# Side-chain edits at a nanobody interface with a Flavobacteriaceae thioredoxin

The surface that the nanobody covers on this Flavobacteriaceae thioredoxin is formed by several strands, part of a helix and nearby loops, and it mixes hydrophobic side chains with charged ones. All structures and outcomes here are computed, so experiments might show different effects on binding.

Target sequence: MSFKTIKLSEEQNKYFQDINVKQTWLVITEPWCGDAAQSLPFFNKLASSSENIELKIVLRDENPELMDSFLTYGSRSIPKLIILDKYLEVVNHWGPRSKAATKVVDDYVQKHDKIDEQLKTDLQLWYNKNKGEAIIVEMQDLVLCEKNSEFI

Starting nanobody (VHH): QVQLVESGGGLVQAGGSLRLSCAASGFTSIHKLMYWYRQAPGKEREWVAAIFSGVDLERYADSVKGRFTISRDNAKNTVYLQMNSLKPEDTAVYYCNVLDLAELPENEGYWGQGTQVTVSA

Residues are numbered sequentially along each chain, not by an antibody scheme. In the starting design, binder F52 rests on target L26, L66 and L84, while binder L33, A50, L57 and R59 surround target L88. Binder Y35 and W47 meet target Y87, and the backbone of binder V55 hydrogen-bonds to target K56. Each variant is made from the running best, initially this design, and compared with it.

## CDR1 and the adjoining surface

The first variant combines Y to S at position 35 (CDR1) with R to W at position 59 (CDR2), and it underperforms in silico. Binder Y35 lies against target Y87 and hydrogen-bonds to its backbone. Binder R59 forms a hydrogen bond with target T24 and a salt bridge with E54, and leans on L88. Serine is much shorter than tyrosine and tryptophan has no charge, so either edit could be costly, but the variant cannot be placed reliably. Neither edit is kept.

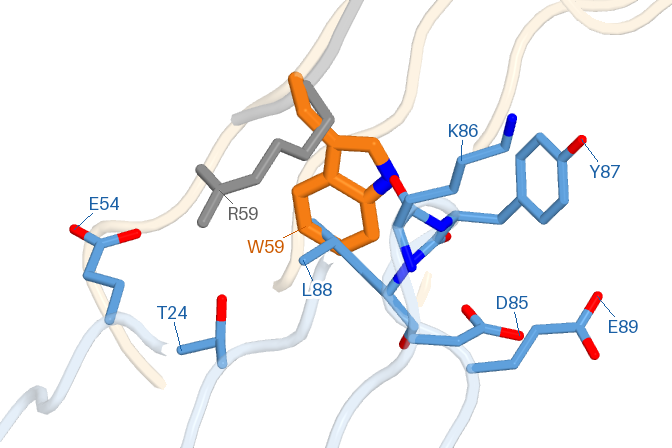
R to W at position 59, laid onto the earlier design's pose near target T24, E54 and L88, with the old side chain gray, the new one orange and target residues blue. These views use one predicted model apiece and draw its polar contacts as dashes; the description keeps to bonds found in a majority of the models.

I to T at position 30, in CDR1, is favored by the calculation and enters the running best. The isoleucine only grazes target E65, and the threonine holds no steady contact, but elsewhere binder L101 now settles against target S69. A smaller, polar residue may suit this acidic edge, although any link to the new CDR3 contact is presumably indirect.

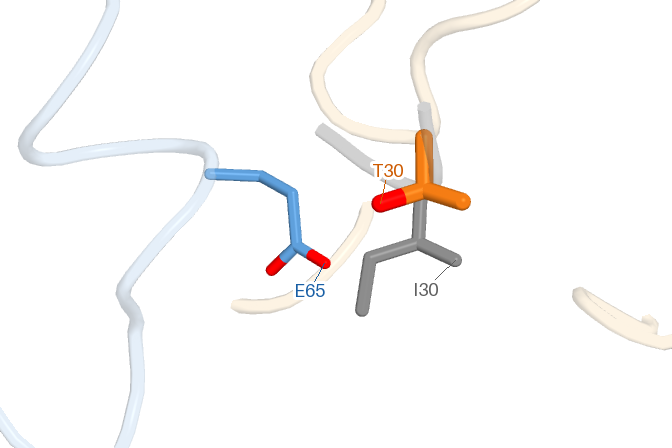
I to T at position 30, shown with target E65.

The predicted effect of K to M at position 32 (CDR1) with E to N at position 103 (CDR3) is positive, and both edits are carried forward. Binder K32 has no lasting contact, whereas M32 brushes target E65 and L66. Position 103 makes no steady contact in either form. Methionine may extend the hydrophobic surface facing target L66, but the gain cannot be assigned to either edit alone.

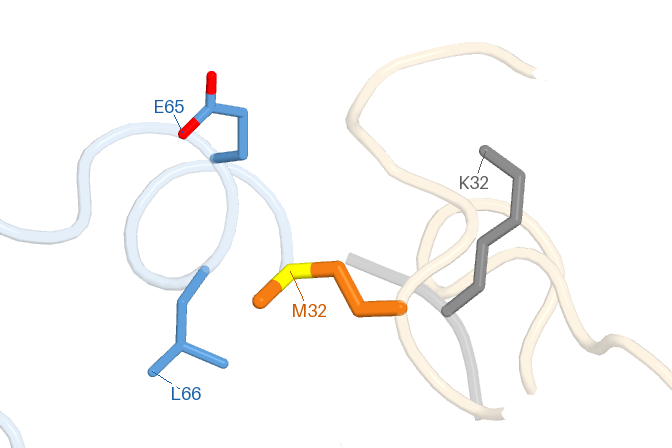
K to M at position 32, shown with target E65 and L66.

## CDR2 and CDR3 around the strands and helix

L to F at position 101, in CDR3, is predicted to be severely damaging and is dropped. The leucine sits against target S69 in the helix, and with phenylalanine the complex has no dependable arrangement. A larger, rigid ring may fit poorly where the branched chain lies.

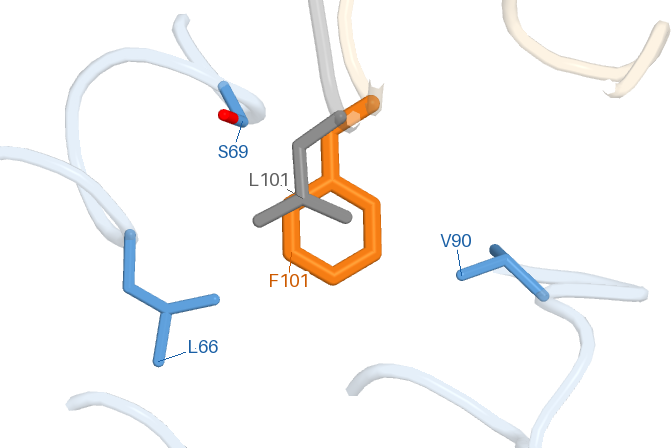
L to F at position 101, shown with target L66, S69 and V90.

With D to I at position 56, in CDR2, predicted affinity falls sharply, so the aspartate stays. Binder D56 makes only glancing contact with target K56, and the isoleucine's contacts are uncertain. The aspartate may offer a useful opposite charge or support the shape of the CDR2 turn, since its light contact alone does not explain so large a loss.

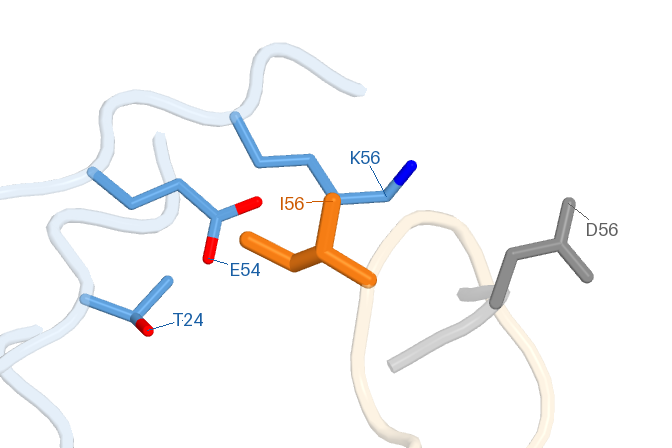
D to I at position 56, laid onto the earlier design's pose near target T24, E54 and K56.

G to R at position 54 (CDR2) with E to L at position 108 (CDR3) is strongly disfavored by the calculation, and the running best is unchanged. Binder G54 lightly touches target N63, while binder E108 has no stable partner on the target. The variant's placement is unresolved. Arginine could crowd the turn and leucine could disturb CDR3, but this pair does not separate those possibilities.

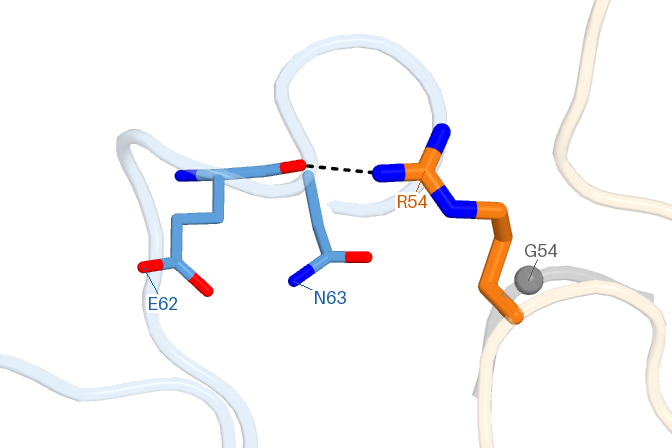
G to R at position 54, shown with target E62 and N63.

A variant with F to M at position 52 (CDR2) and G to N at position 109 (CDR3) underperforms by a wide margin in silico and is set aside. Binder F52 covers the cluster of target L26, L66 and L84, whereas binder G109 makes no regular contact. No trustworthy binding geometry emerges for the variant. Methionine is hydrophobic but lacks the flat ring that probably suits these leucines, though losing a flexible glycine may also contribute.

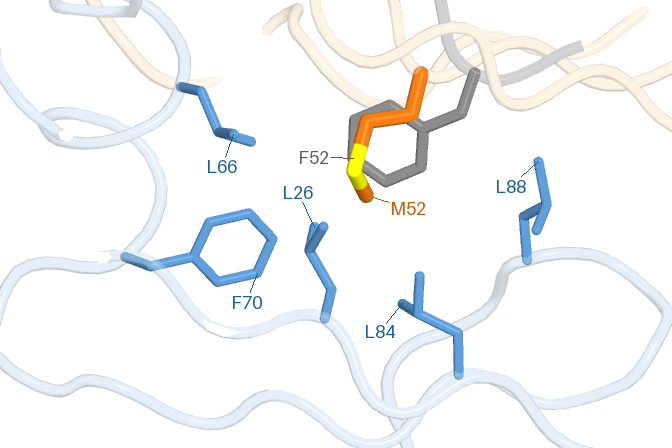
F to M at position 52, shown with target L26, L66, F70, L84 and L88.

On its own, G to R at position 54 has a strongly negative predicted effect and is not adopted. The glycine skims target N63, and the arginine variant finds no well-defined position on the target. This edit is therefore sufficient for a large loss without the change at position 108. The turn may need glycine's small size or its unusual backbone freedom.

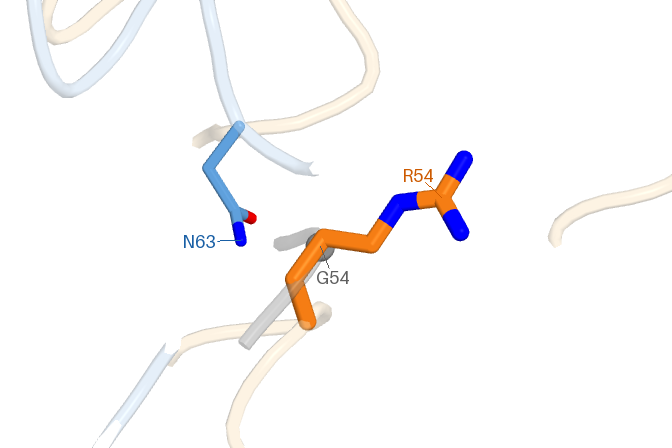
G to R at position 54, shown with target N63.

When G to R at position 54 is paired with L to A at position 104 (CDR3), predicted affinity again falls steeply, and both edits are discarded. Binder L104 rests on target V90, a hydrophobic contact that alanine would probably weaken, but the new contacts cannot be read with confidence. Because the arginine alone is so costly, the effect of the alanine remains unknown.

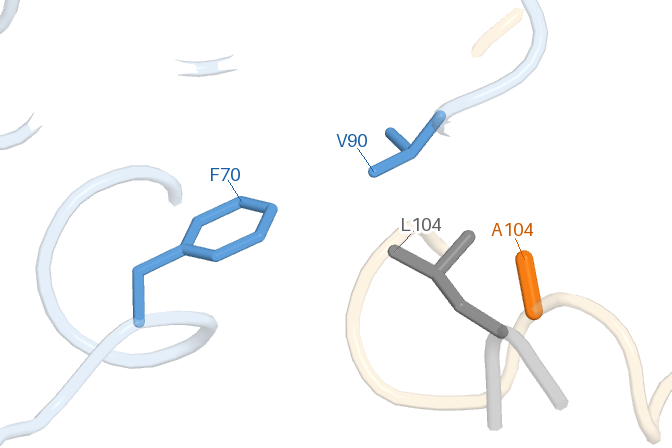
L to A at position 104, shown with target F70 and V90.

The calculation heavily disfavors N to W at position 107, in CDR3, and the asparagine is retained. It has no persistent target contact, and the tryptophan variant is not reliably positioned, so the contacts do not explain the result. One possibility is that the bulky ring alters the conformation of CDR3.

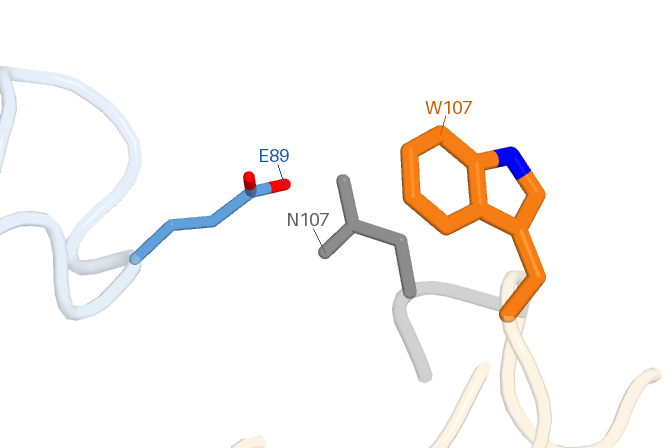
N to W at position 107, laid onto the earlier design's pose near target E89.

F to Y at position 52 is predicted to be highly damaging, leaving phenylalanine in the running best. The edit adds only a hydroxyl to the ring that covers target L26, L66 and L84, yet the bound arrangement becomes uncertain. Leucine side chains cannot hydrogen-bond to a buried hydroxyl. This result and the earlier methionine-containing variant are both consistent with a site that prefers a nonpolar ring of phenylalanine's size.

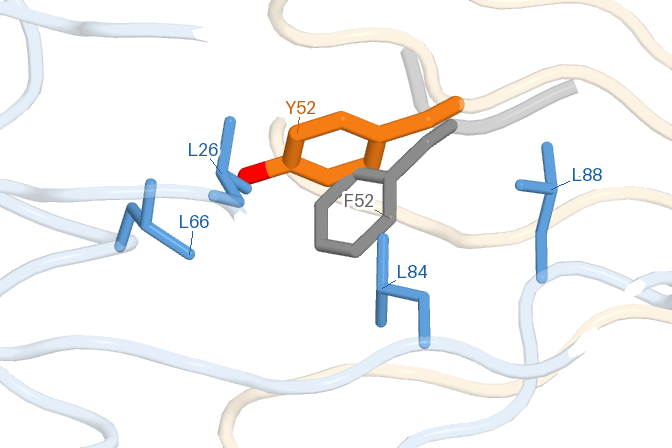
F to Y at position 52, shown with target L26, L66, L84 and L88.

Combining G to R at position 54 with L to F at position 101 gives a variant that greatly underperforms in silico and is not kept. The original residues meet target N63 and S69, respectively, and their replacements yield no credible pose. Each edit is strongly disfavored alone, and nothing suggests that one compensates for the other.

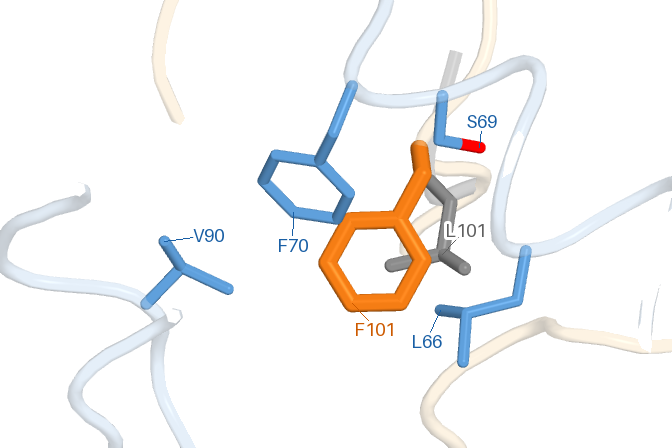
L to F at position 101, shown with target L66, S69, F70 and V90.

## The target loop at L88 and E89

For E to G at position 58, in CDR2, the predicted effect is large and negative, so the glutamate remains. It has only marginal contact with target L88, and the glycine variant's fit is undetermined. Position 58 lies between binder L57 and R59, both of which engage the target, so glycine may loosen the backbone that presents them.

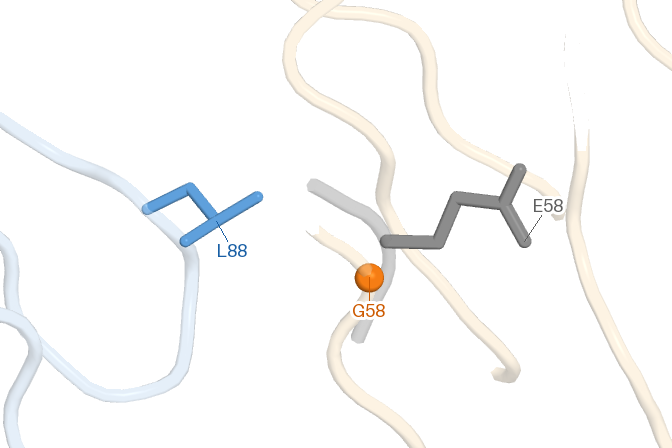
E to G at position 58, shown with target L88.

With L to R at position 99, in CDR3, predicted affinity rises substantially, and this variant becomes the running best. The leucine makes no sustained target contact, whereas the arginine forms a salt bridge with target E89. Its length and positive charge appear to let it reach an acidic side chain on a loop that the binder already holds at Y87 and L88.

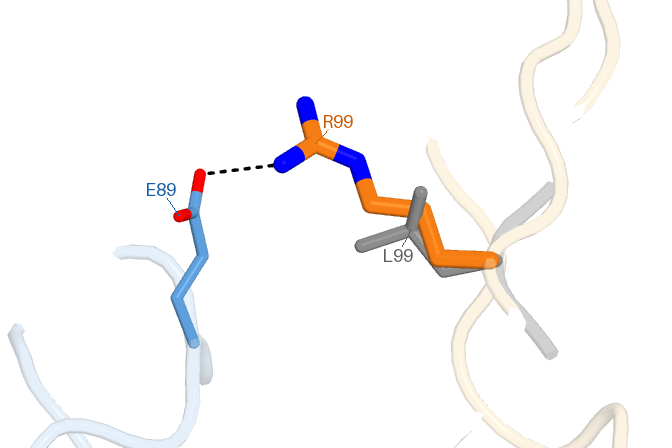
L to R at position 99, shown with target E89.

E to T at position 58 is predicted to be tolerated, with essentially no change, and the running best keeps its glutamate. Both residues just graze target L88. The negative charge thus seems dispensable. Threonine suits an extended backbone, which supports the inference that glycine's cost here comes from added flexibility.

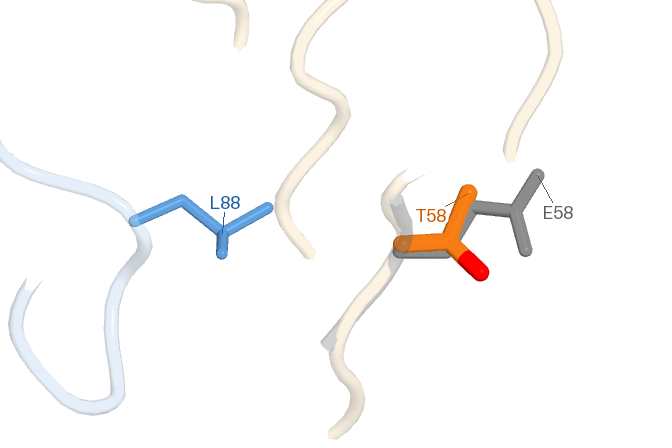
E to T at position 58, shown with target L88.

## The interface as a whole

The best design overall carries I to T at position 30, K to M at position 32, L to R at position 99 and E to N at position 103. It far outperforms the starting design in silico, and its interface is predicted with moderate confidence.

Final sequence: QVQLVESGGGLVQAGGSLRLSCAASGFTSTHMLMYWYRQAPGKEREWVAAIFSGVDLERYADSVKGRFTISRDNAKNTVYLQMNSLKPEDTAVYYCNVRDLANLPENEGYWGQGTQVTVSA

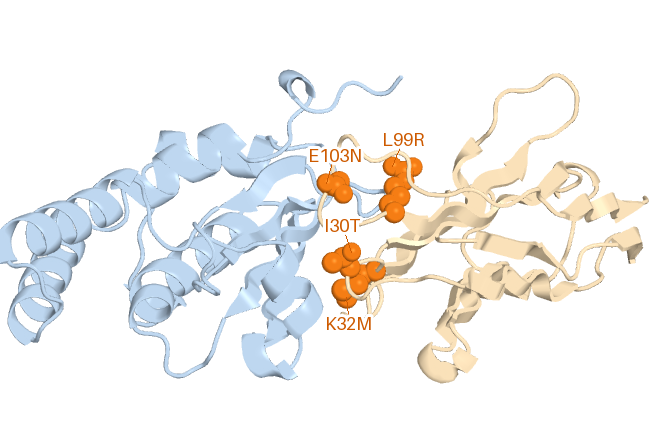
The whole final complex, with the target pale blue, the binder pale orange and side chains that differ from the start as orange spheres.

The predictions favor a hydrophobic center with charged partners at its edge. Binder F52 supplies a nonpolar ring for target L26, L66 and L84, while binder L33, A50 and L57 enclose target L88, and binder Y35 and W47 hold target Y87. Along the helix, binder S29 meets target E65, M32 covers E65 and L66, and L101 meets S69. Binder V55 and L104 add aliphatic contacts with target V58 and V90. Binder R59 and R99 pair with target E54 and E89, and the latter pairing accompanies the clearest predicted gain. Many of the other roles rest on modelled contacts rather than isolated edits.

The calculations also favor threonine over isoleucine at binder position 30, and keeping glycine at 54 and aspartate at 56, with either glutamate or threonine at 58. They argue against a ring hydroxyl at 52, arginine at 54, isoleucine at 56, glycine at 58, and the bulky aromatic replacements tried at 101 and 107.